Student: The target is a putative plasmid replication-associated protein from Staphylococcaceae.

Target sequence: MKIITFSAMDGGVGKTTLCFNFSEYLAFNGYRVLLLDKDHKMHLSRLYQELDQTNTVANIYTGGEVDIVPIKKNLDLIKGFMRLDEVSKLVDNDQRTNMLFFMWLEDNYVSKNLNQYDYIIIDTHPDFNVFTKNAIAPSHAVITPVIDSDDTDASNLESRLMDYKKENIDFKTRETNVTAKLLRVGNKLTHNTGPSIAFKERIANDERYINYIPSKSVLNKTILDKKSYTQKLQDNELNKNDKQFKIEFNKIMQEIKSVVDQL

Starting minibinder: MSEAARRLLMIFFGAFKEFIGGKLNFTEYVEKMLEAVDESDLTEEEKEELRRILRRALETGDFEELRKALRAFFRRQE

Structure prediction before any mutation:
Amino acid sequence: MKIITFSAMDGGVGKTTLCFNFSEYLAFNGYRVLLLDKDHKMHLSRLYQELDQTNTVANIYTGGEVDIVPIKKNLDLIKGFMRLDEVSKLVDNDQRTNMLFFMWLEDNYVSKNLNQYDYIIIDTHPDFNVFTKNAIAPSHAVITPVIDSDDTDASNLESRLMDYKKENIDFKTRETNVTAKLLRVGNKLTHNTGPSIAFKERIANDERYINYIPSKSVLNKTILDKKSYTQKLQDNELNKNDKQFKIEFNKIMQEIKSVVDQL
Amino acid sequence: MSEAARRLLMIFFGAFKEFIGGKLNFTEYVEKMLEAVDESDLTEEEKEELRRILRRALETGDFEELRKALRAFFRRQE
Repeated sequence: MKIITFSAMDGGVGKTTLCFNFSEYLAFNGYRVLLLDKDHKMHLSRLYQELDQTNTVANIYTGGEVDIVPIKKNLDLIKGFMRLDEVSKLVDNDQRTNMLFFMWLEDNYVSKNLNQYDYIIIDTHPDFNVFTKNAIAPSHAVITPVIDSDDTDASNLESRLMDYKKENIDFKTRETNVTAKLLRVGNKLTHNTGPSIAFKERIANDERYINYIPSKSVLNKTILDKKSYTQKLQDNELNKNDKQFKIEFNKIMQEIKSVVDQL
Repeated sequence: MSEAARRLLMIFFGAFKEFIGGKLNFTEYVEKMLEAVDESDLTEEEKEELRRILRRALETGDFEELRKALRAFFRRQE
């Protein structure tokens, strides 16, 4: 099982779009996925029209039942909570509080059959708060999209993750239990501009980057249509040009998966 | 809970992460926790209680029994 957090310091980088399309790519390829919506905006829960506010992700922190909702073959969801940002105000930001999600995973591992999942994938609000820390604590990988050569947000996230790792160093062993690797994915790259060519070259030469995703209207429309690119392929709902992107899309998704699997 | 118990709990979480991630099998996961107990600053009474729990887990292979016993131990430390 690999646990993956999608995180970013700011909105507009395509984090939820990438999380949605990657999670569904995995599910359609036969991997069992548990998707968690840890955003008070409920972006993932709204995509799947799972708006009921009982037994949500909030109960990981507050106690009580957490529902695992079957969505489709190989894809289950823990629903978001529309007031999750208010829950964060009720919890102290300390080392024990940061482990509440990790404790929930351990306590529910057998009883909720969590060991059936190949991937647990967590979408977070654009921030570095207590819910971000809780998601990162058990994670093997943190994935962040980067939209241009100005990587300030990704560098800020990297700095915050390094500080979080340092907060959790055992000074006796000099090791940290926060071991998630930050992985950058270039996103929304345009063709044939000087800045985009330079950014592609940087991605090719920087080990922090897996690859990049070009700017494609078909990907942007997946959120609006509430249907992933892979689902649209399966349903034969794409025109010729949008189908031609399949080879590039699957290659990029497979590269992300391959890097995560080796963590 | 004591500082020693808190440090040990964090090491146990790290071992569980390696176990679910496939880097450790169940036996290696439990053995890693046993080593952490031996190196801890807990009292010998506390260490021996944890050793008993962990050795039983090696015999049974039962994660849920192990988890419940460890949770009960650390709850008493609070």

Tutor: All structures and binding outcomes here are predicted from models of the complex, not measured.

Student: What does R67Y+R71Y do to the binder?

Tutor: This mutant is computed to be strongly unfavorable. Both arginines, on helix 4, form salt bridges with the target's Asp107, and Arg71 also pairs with Glu106. Tyr67 still packs there and hydrogen-bonds to Asp107, but Tyr71 makes no lasting contact. This acidic patch probably prefers positive partners.

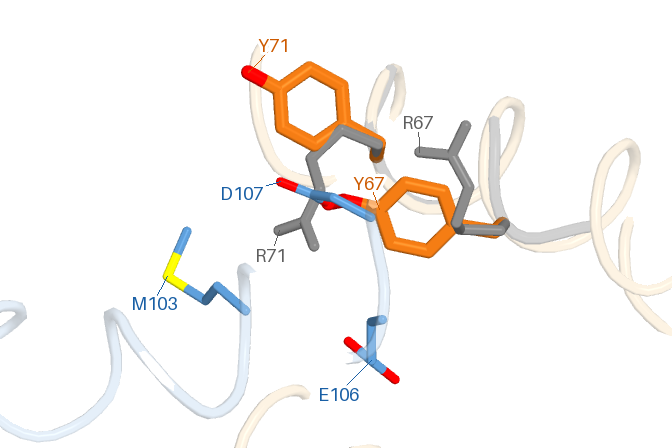
R67Y+R71Y beside target Glu106 and Asp107, with old side chains gray, new ones orange and target residues blue. Here and below, any dashes link polar atoms that lie close in one sampled model; the text counts only contacts that most of the models share.

Student: How about E3R+R6E+M10N+F13L?

Tutor: That is computed to be favorable, so it becomes the parent sequence. All four swaps lie on helix 1. Leu13 keeps phenylalanine's packing against target Phe102 and Met103, though not Met99. Asn10 gains a hydrogen bond through its backbone to target Asn177, Glu6 grazes target Arg96, and position 3 stays out of contact. Binder Lys17 also adds hydrogen bonds. No single swap can take the credit.

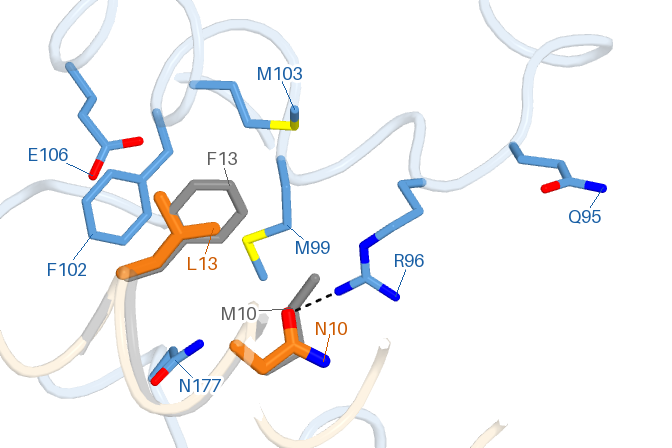
F13L and M10N near target Met99, Phe102, Met103 and Asn177.

Student: And F16I+G21A+F63S+E64D?

Tutor: The combination is computed to be highly unfavorable, with no reliable binding arrangement emerging. In the parent sequence, Phe16 rests against target Phe102, Leu105, Glu106 and Tyr109, Phe63 against Tyr109 and Val110, and Glu64 against Val110. Gly21's backbone hydrogen-bonds to target Lys2. Removing both rings may cost too much packing, but the four swaps cannot be separated.

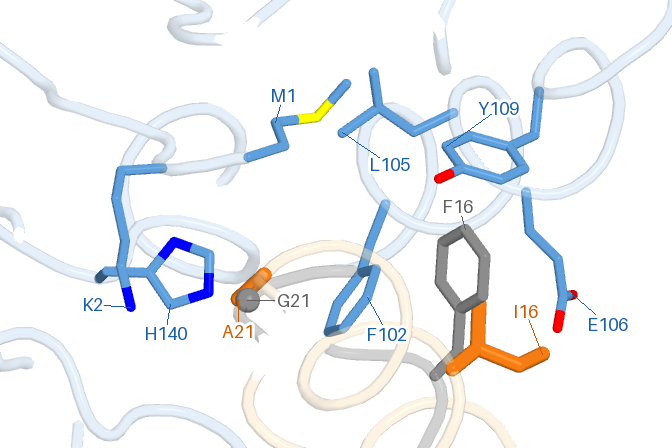
F16I and G21A laid onto the parent sequence's pose, near target Lys2, Phe102 and Tyr109.

Student: What happens with E6K+L13K?

Tutor: It is computed to be unfavorable. Lys13 gains a salt bridge to target Glu106 and still touches Phe102, but gives up Met103. Lys6 loses the faint contact with target Arg96. The new bridge may not repay putting a charge against a hydrophobic surface.

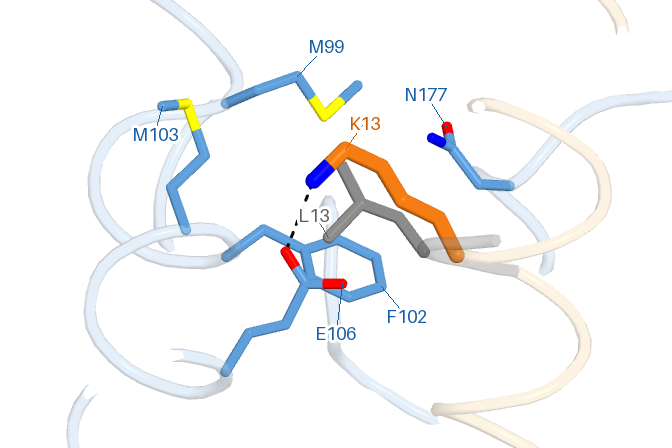
L13K beside target Phe102, Met103 and Glu106.

Student: What about K17L+D41E?

Tutor: This pair is computed to be unfavorable too. Binder Lys17 hydrogen-bonds to target Thr179 and to the backbones of Ala137, Ser139 and Asn177. Leucine keeps much of the packing but has no amino group to make those bonds. Meanwhile, the binder's loop residue Asp41 has a salt bridge to target Lys172, which Glu41 only brushes. Either loss could matter.

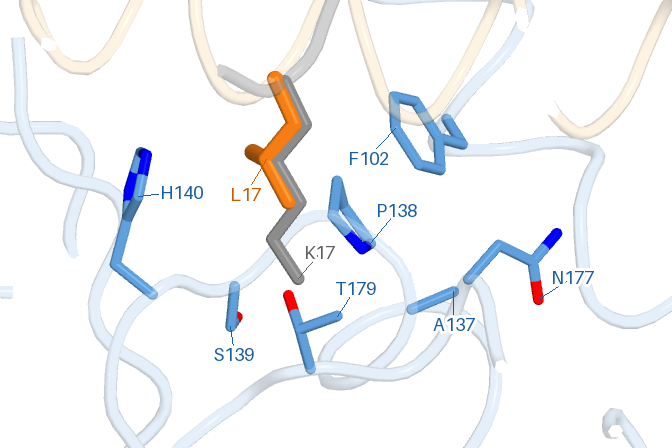
K17L among target Ala137, Ser139, Asn177 and Thr179.

Student: How does L13W+G21D fare?

Tutor: It is computed to be strongly unfavorable, despite new contacts. Trp13 adds packing on target Met99 and a hydrogen bond to Glu106, while Asp21 replaces glycine's backbone hydrogen bond to target Lys2 with a salt bridge. However, binder Lys17 loses contacts with target Phe102, Ala137 and Ser139. The added bulk may shift helix 1.

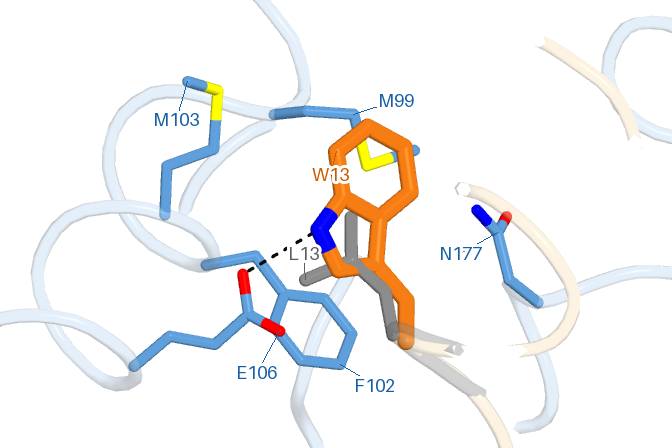
L13W against target Met99, Phe102, Met103 and Glu106.

Student: Take R7K+K17M+I20F+K23Q.

Tutor: That mutant is computed to be very unfavorable. Lys7 loses arginine's salt bridge to target Asp170, and Met17 makes none of lysine's hydrogen bonds. Phe20 reaches more hydrophobic target residues, including Ile3, Leu114 and Ile120, but the backbone bonds from binder positions 20 and 21 to target Met1 and Lys2 disappear. Position 23 remains peripheral. Extra packing seems a poor exchange for these polar links.

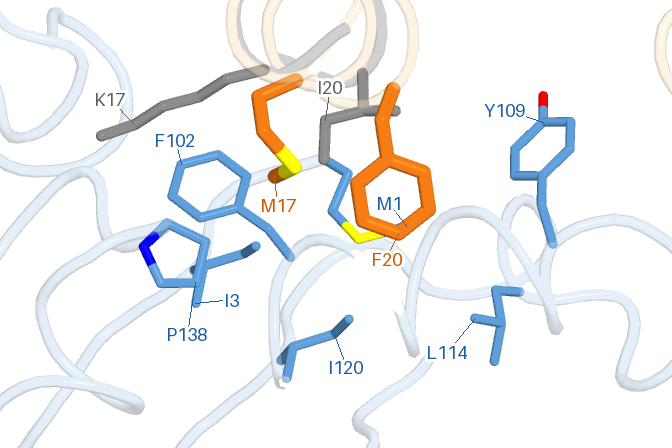
K17M and I20F near target Met1, Ile3, Phe102 and Tyr109.

Student: What does F16W+R67Y give?

Tutor: The result is computed to be strongly unfavorable. Trp16 touches the same four target residues as Phe16, so its contacts reveal no fault. Tyr67 hydrogen-bonds to target Glu106 and Asp107 but gives up the salt bridge. Both mutants containing R67Y fare badly, which casts suspicion on that swap without isolating it.

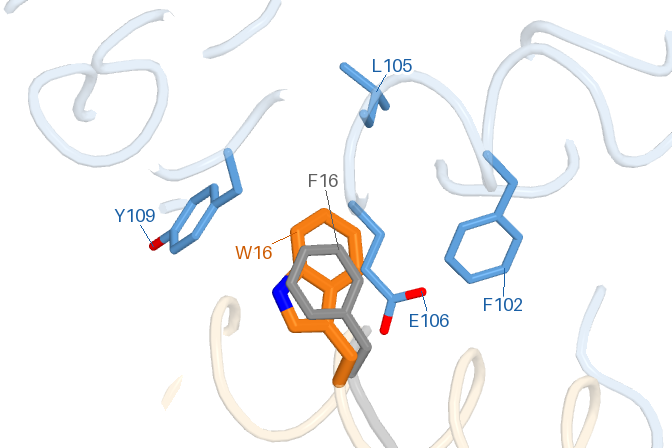
F16W against target Phe102, Leu105, Glu106 and Tyr109.

Student: And Y29F+R71K?

Tutor: This one is computed to be about neutral, and the parent sequence stays. Tyr29, on helix 2, only skims target Glu106, so there is little to lose. Lys71 drops the salt bridge to Glu106 but keeps the one to Asp107, suggesting that either positive side chain serves here.

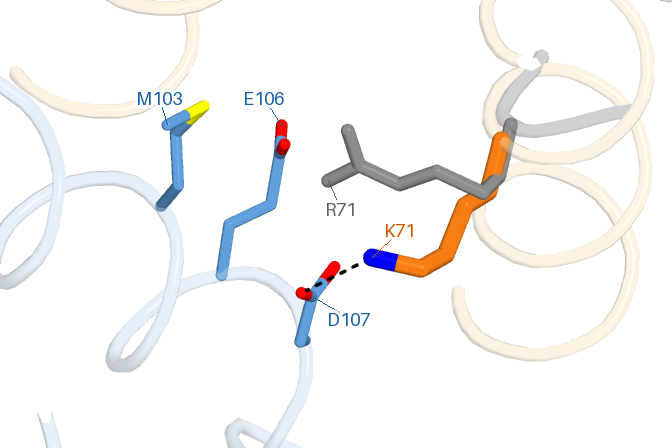
R71K beside target Glu106 and Asp107.

Student: How about E6Q+L13F+K17R+I20P?

Tutor: Together they are computed to be highly unfavorable, and the binder has no trustworthy placement to inspect. Proline lacks an amide hydrogen and could disrupt helix 1 where Ile20 bonds to the backbone of target Met1. Arginine might also fit poorly in Lys17's site. Phe13 is a weaker suspect, since the starting binder has it.

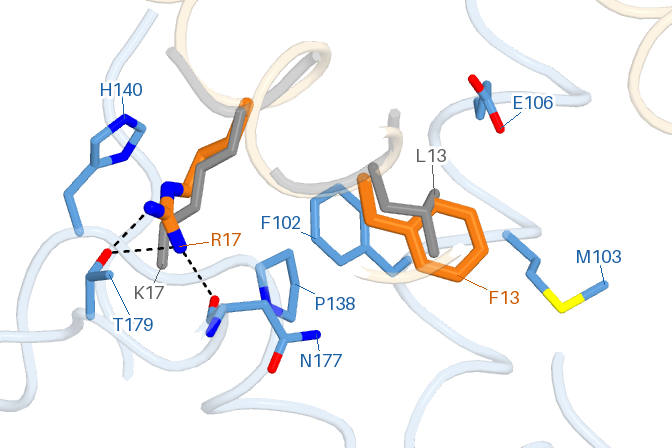
K17R and L13F with target Phe102, Met103, His140 and Thr179.

Student: What happens with F16L+F63L?

Tutor: It is computed to be strongly unfavorable. Leu63 preserves the contacts with target Tyr109 and Val110, but Leu16 keeps only Glu106, losing Phe102, Leu105 and Tyr109. Leucine appears too small to cover the surface that the ring does.

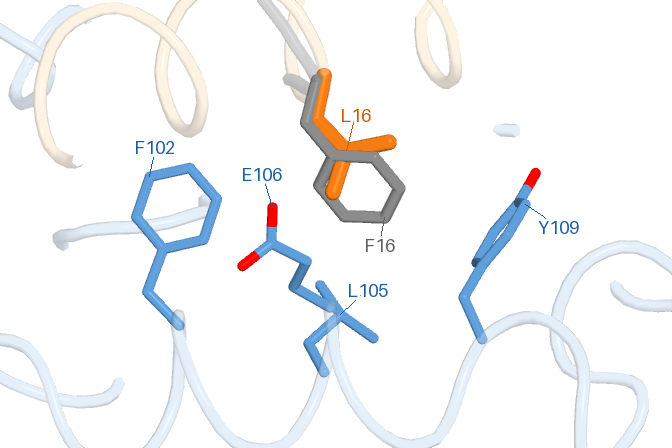
F16L near target Phe102, Leu105, Glu106 and Tyr109.

Student: And methionines, F16M+F63M?

Tutor: These are also computed to be strongly unfavorable. Met63 retains both target partners, whereas Met16 holds Glu106 and Tyr109 but loses Phe102 and Leu105. Binder Arg67 also loses its salt bridge to target Asp107. A flexible chain seems a poor substitute for the flat ring at 16.

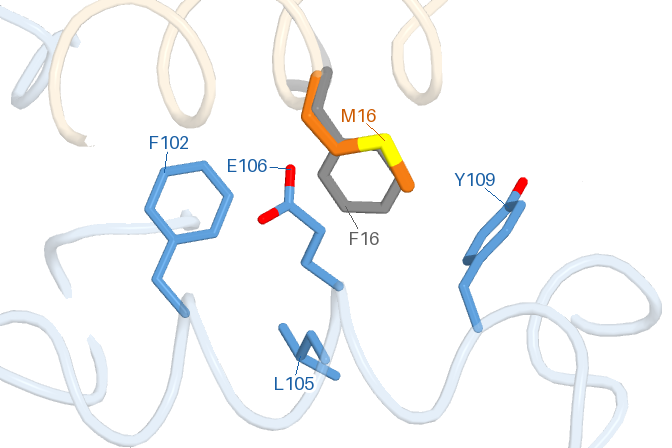
F16M near target Phe102, Leu105, Glu106 and Tyr109.

Student: What does L9Q+G14L do?

Tutor: This mutant is computed to be favorable and becomes the parent sequence. On helix 1, Leu9 has no steady target partner, while Gln9 hydrogen-bonds to Arg96. Gly14 scarcely meets the target, while Leu14 packs against Asn177. Together they seem to outweigh a few contacts lost by binder Asn10 and Lys17, though their shares are unknown.

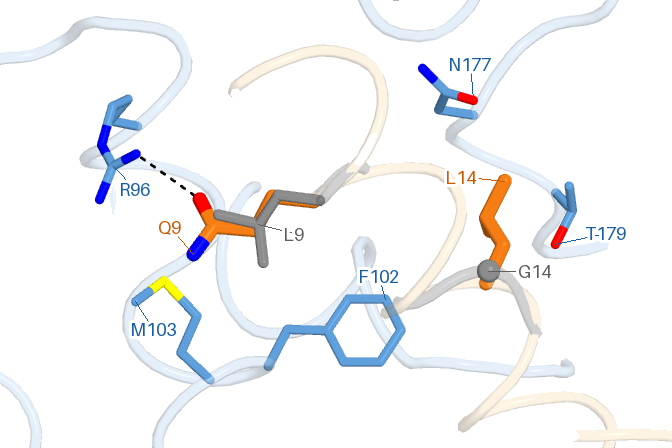
G14L and L9Q near target Arg96 and Asn177.

Student: What about L14M+F63M?

Tutor: It is computed to be roughly neutral, so neither swap is kept. Met14 touches target Thr179 as well as Asn177, while Met63 keeps Val110 but loses Tyr109. Unless the effects cancel, both positions tolerate methionine, which points to F16M as the main problem in F16M+F63M.

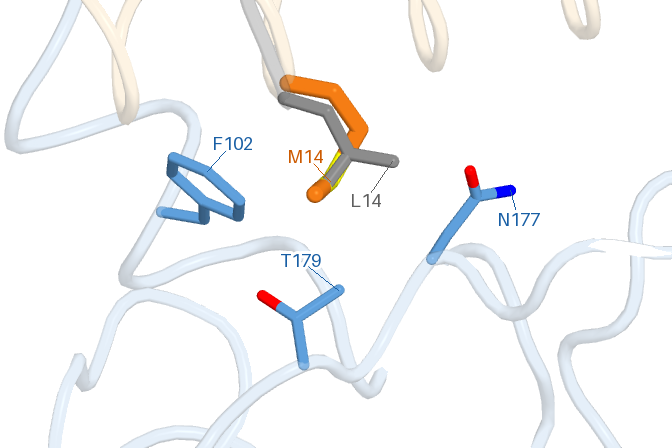
L14M beside target Asn177 and Thr179.

Student: Which design is best overall?

Tutor: The one carrying E3R+R6E+M10N+F13L and L9Q+G14L. It is computed to be favorable relative to the start, with a confidently modeled interface.

Final sequence: MSRAAERLQNIFLLAFKEFIGGKLNFTEYVEKMLEAVDESDLTEEEKEELRRILRRALETGDFEELRKALRAFFRRQE

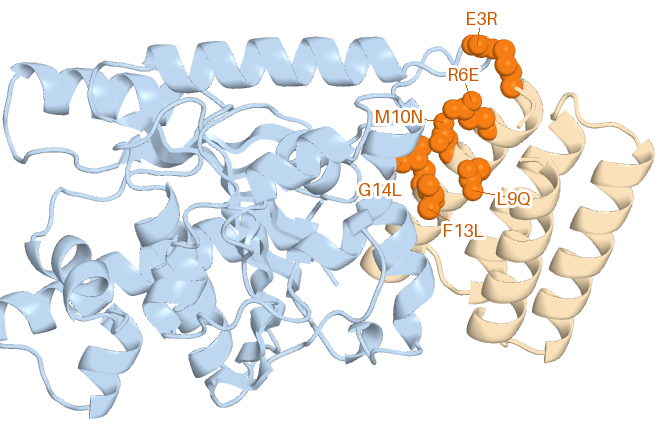
The final complex, with the target pale blue, the binder pale orange and side chains that differ from the start as orange spheres.

Student: So what does this target want from a binder?

Tutor: The predictions favor a hydrophobic center on helix 1, with Leu13 against target Phe102 and Met103, and Phe16 against Leu105, Glu106 and Tyr109. Beside it, Lys17 supplies hydrogen bonds to target Ser139 and Thr179, while Ile20 and Gly21 make backbone bonds to the target's first two residues. Leucine or methionine suits position 14, and the favored design has a polar Gln9 facing target Arg96.

On helix 4, they favor phenylalanine or methionine at 63 near target Val110, with Arg67 and either arginine or lysine at 71 facing the acidic Glu106 and Asp107. Binder Arg7 and Asp41 add salt bridges to target Asp170 and Lys172.

The predictions argue against replacing Phe16 or Lys17, placing a charge at 13, adding bulk or proline at 20 or 21, and trading helix 4's positive charges for tyrosines. Each warning rests on mutants with several swaps, and those mutants also show that extra contacts alone do not ensure better predicted binding.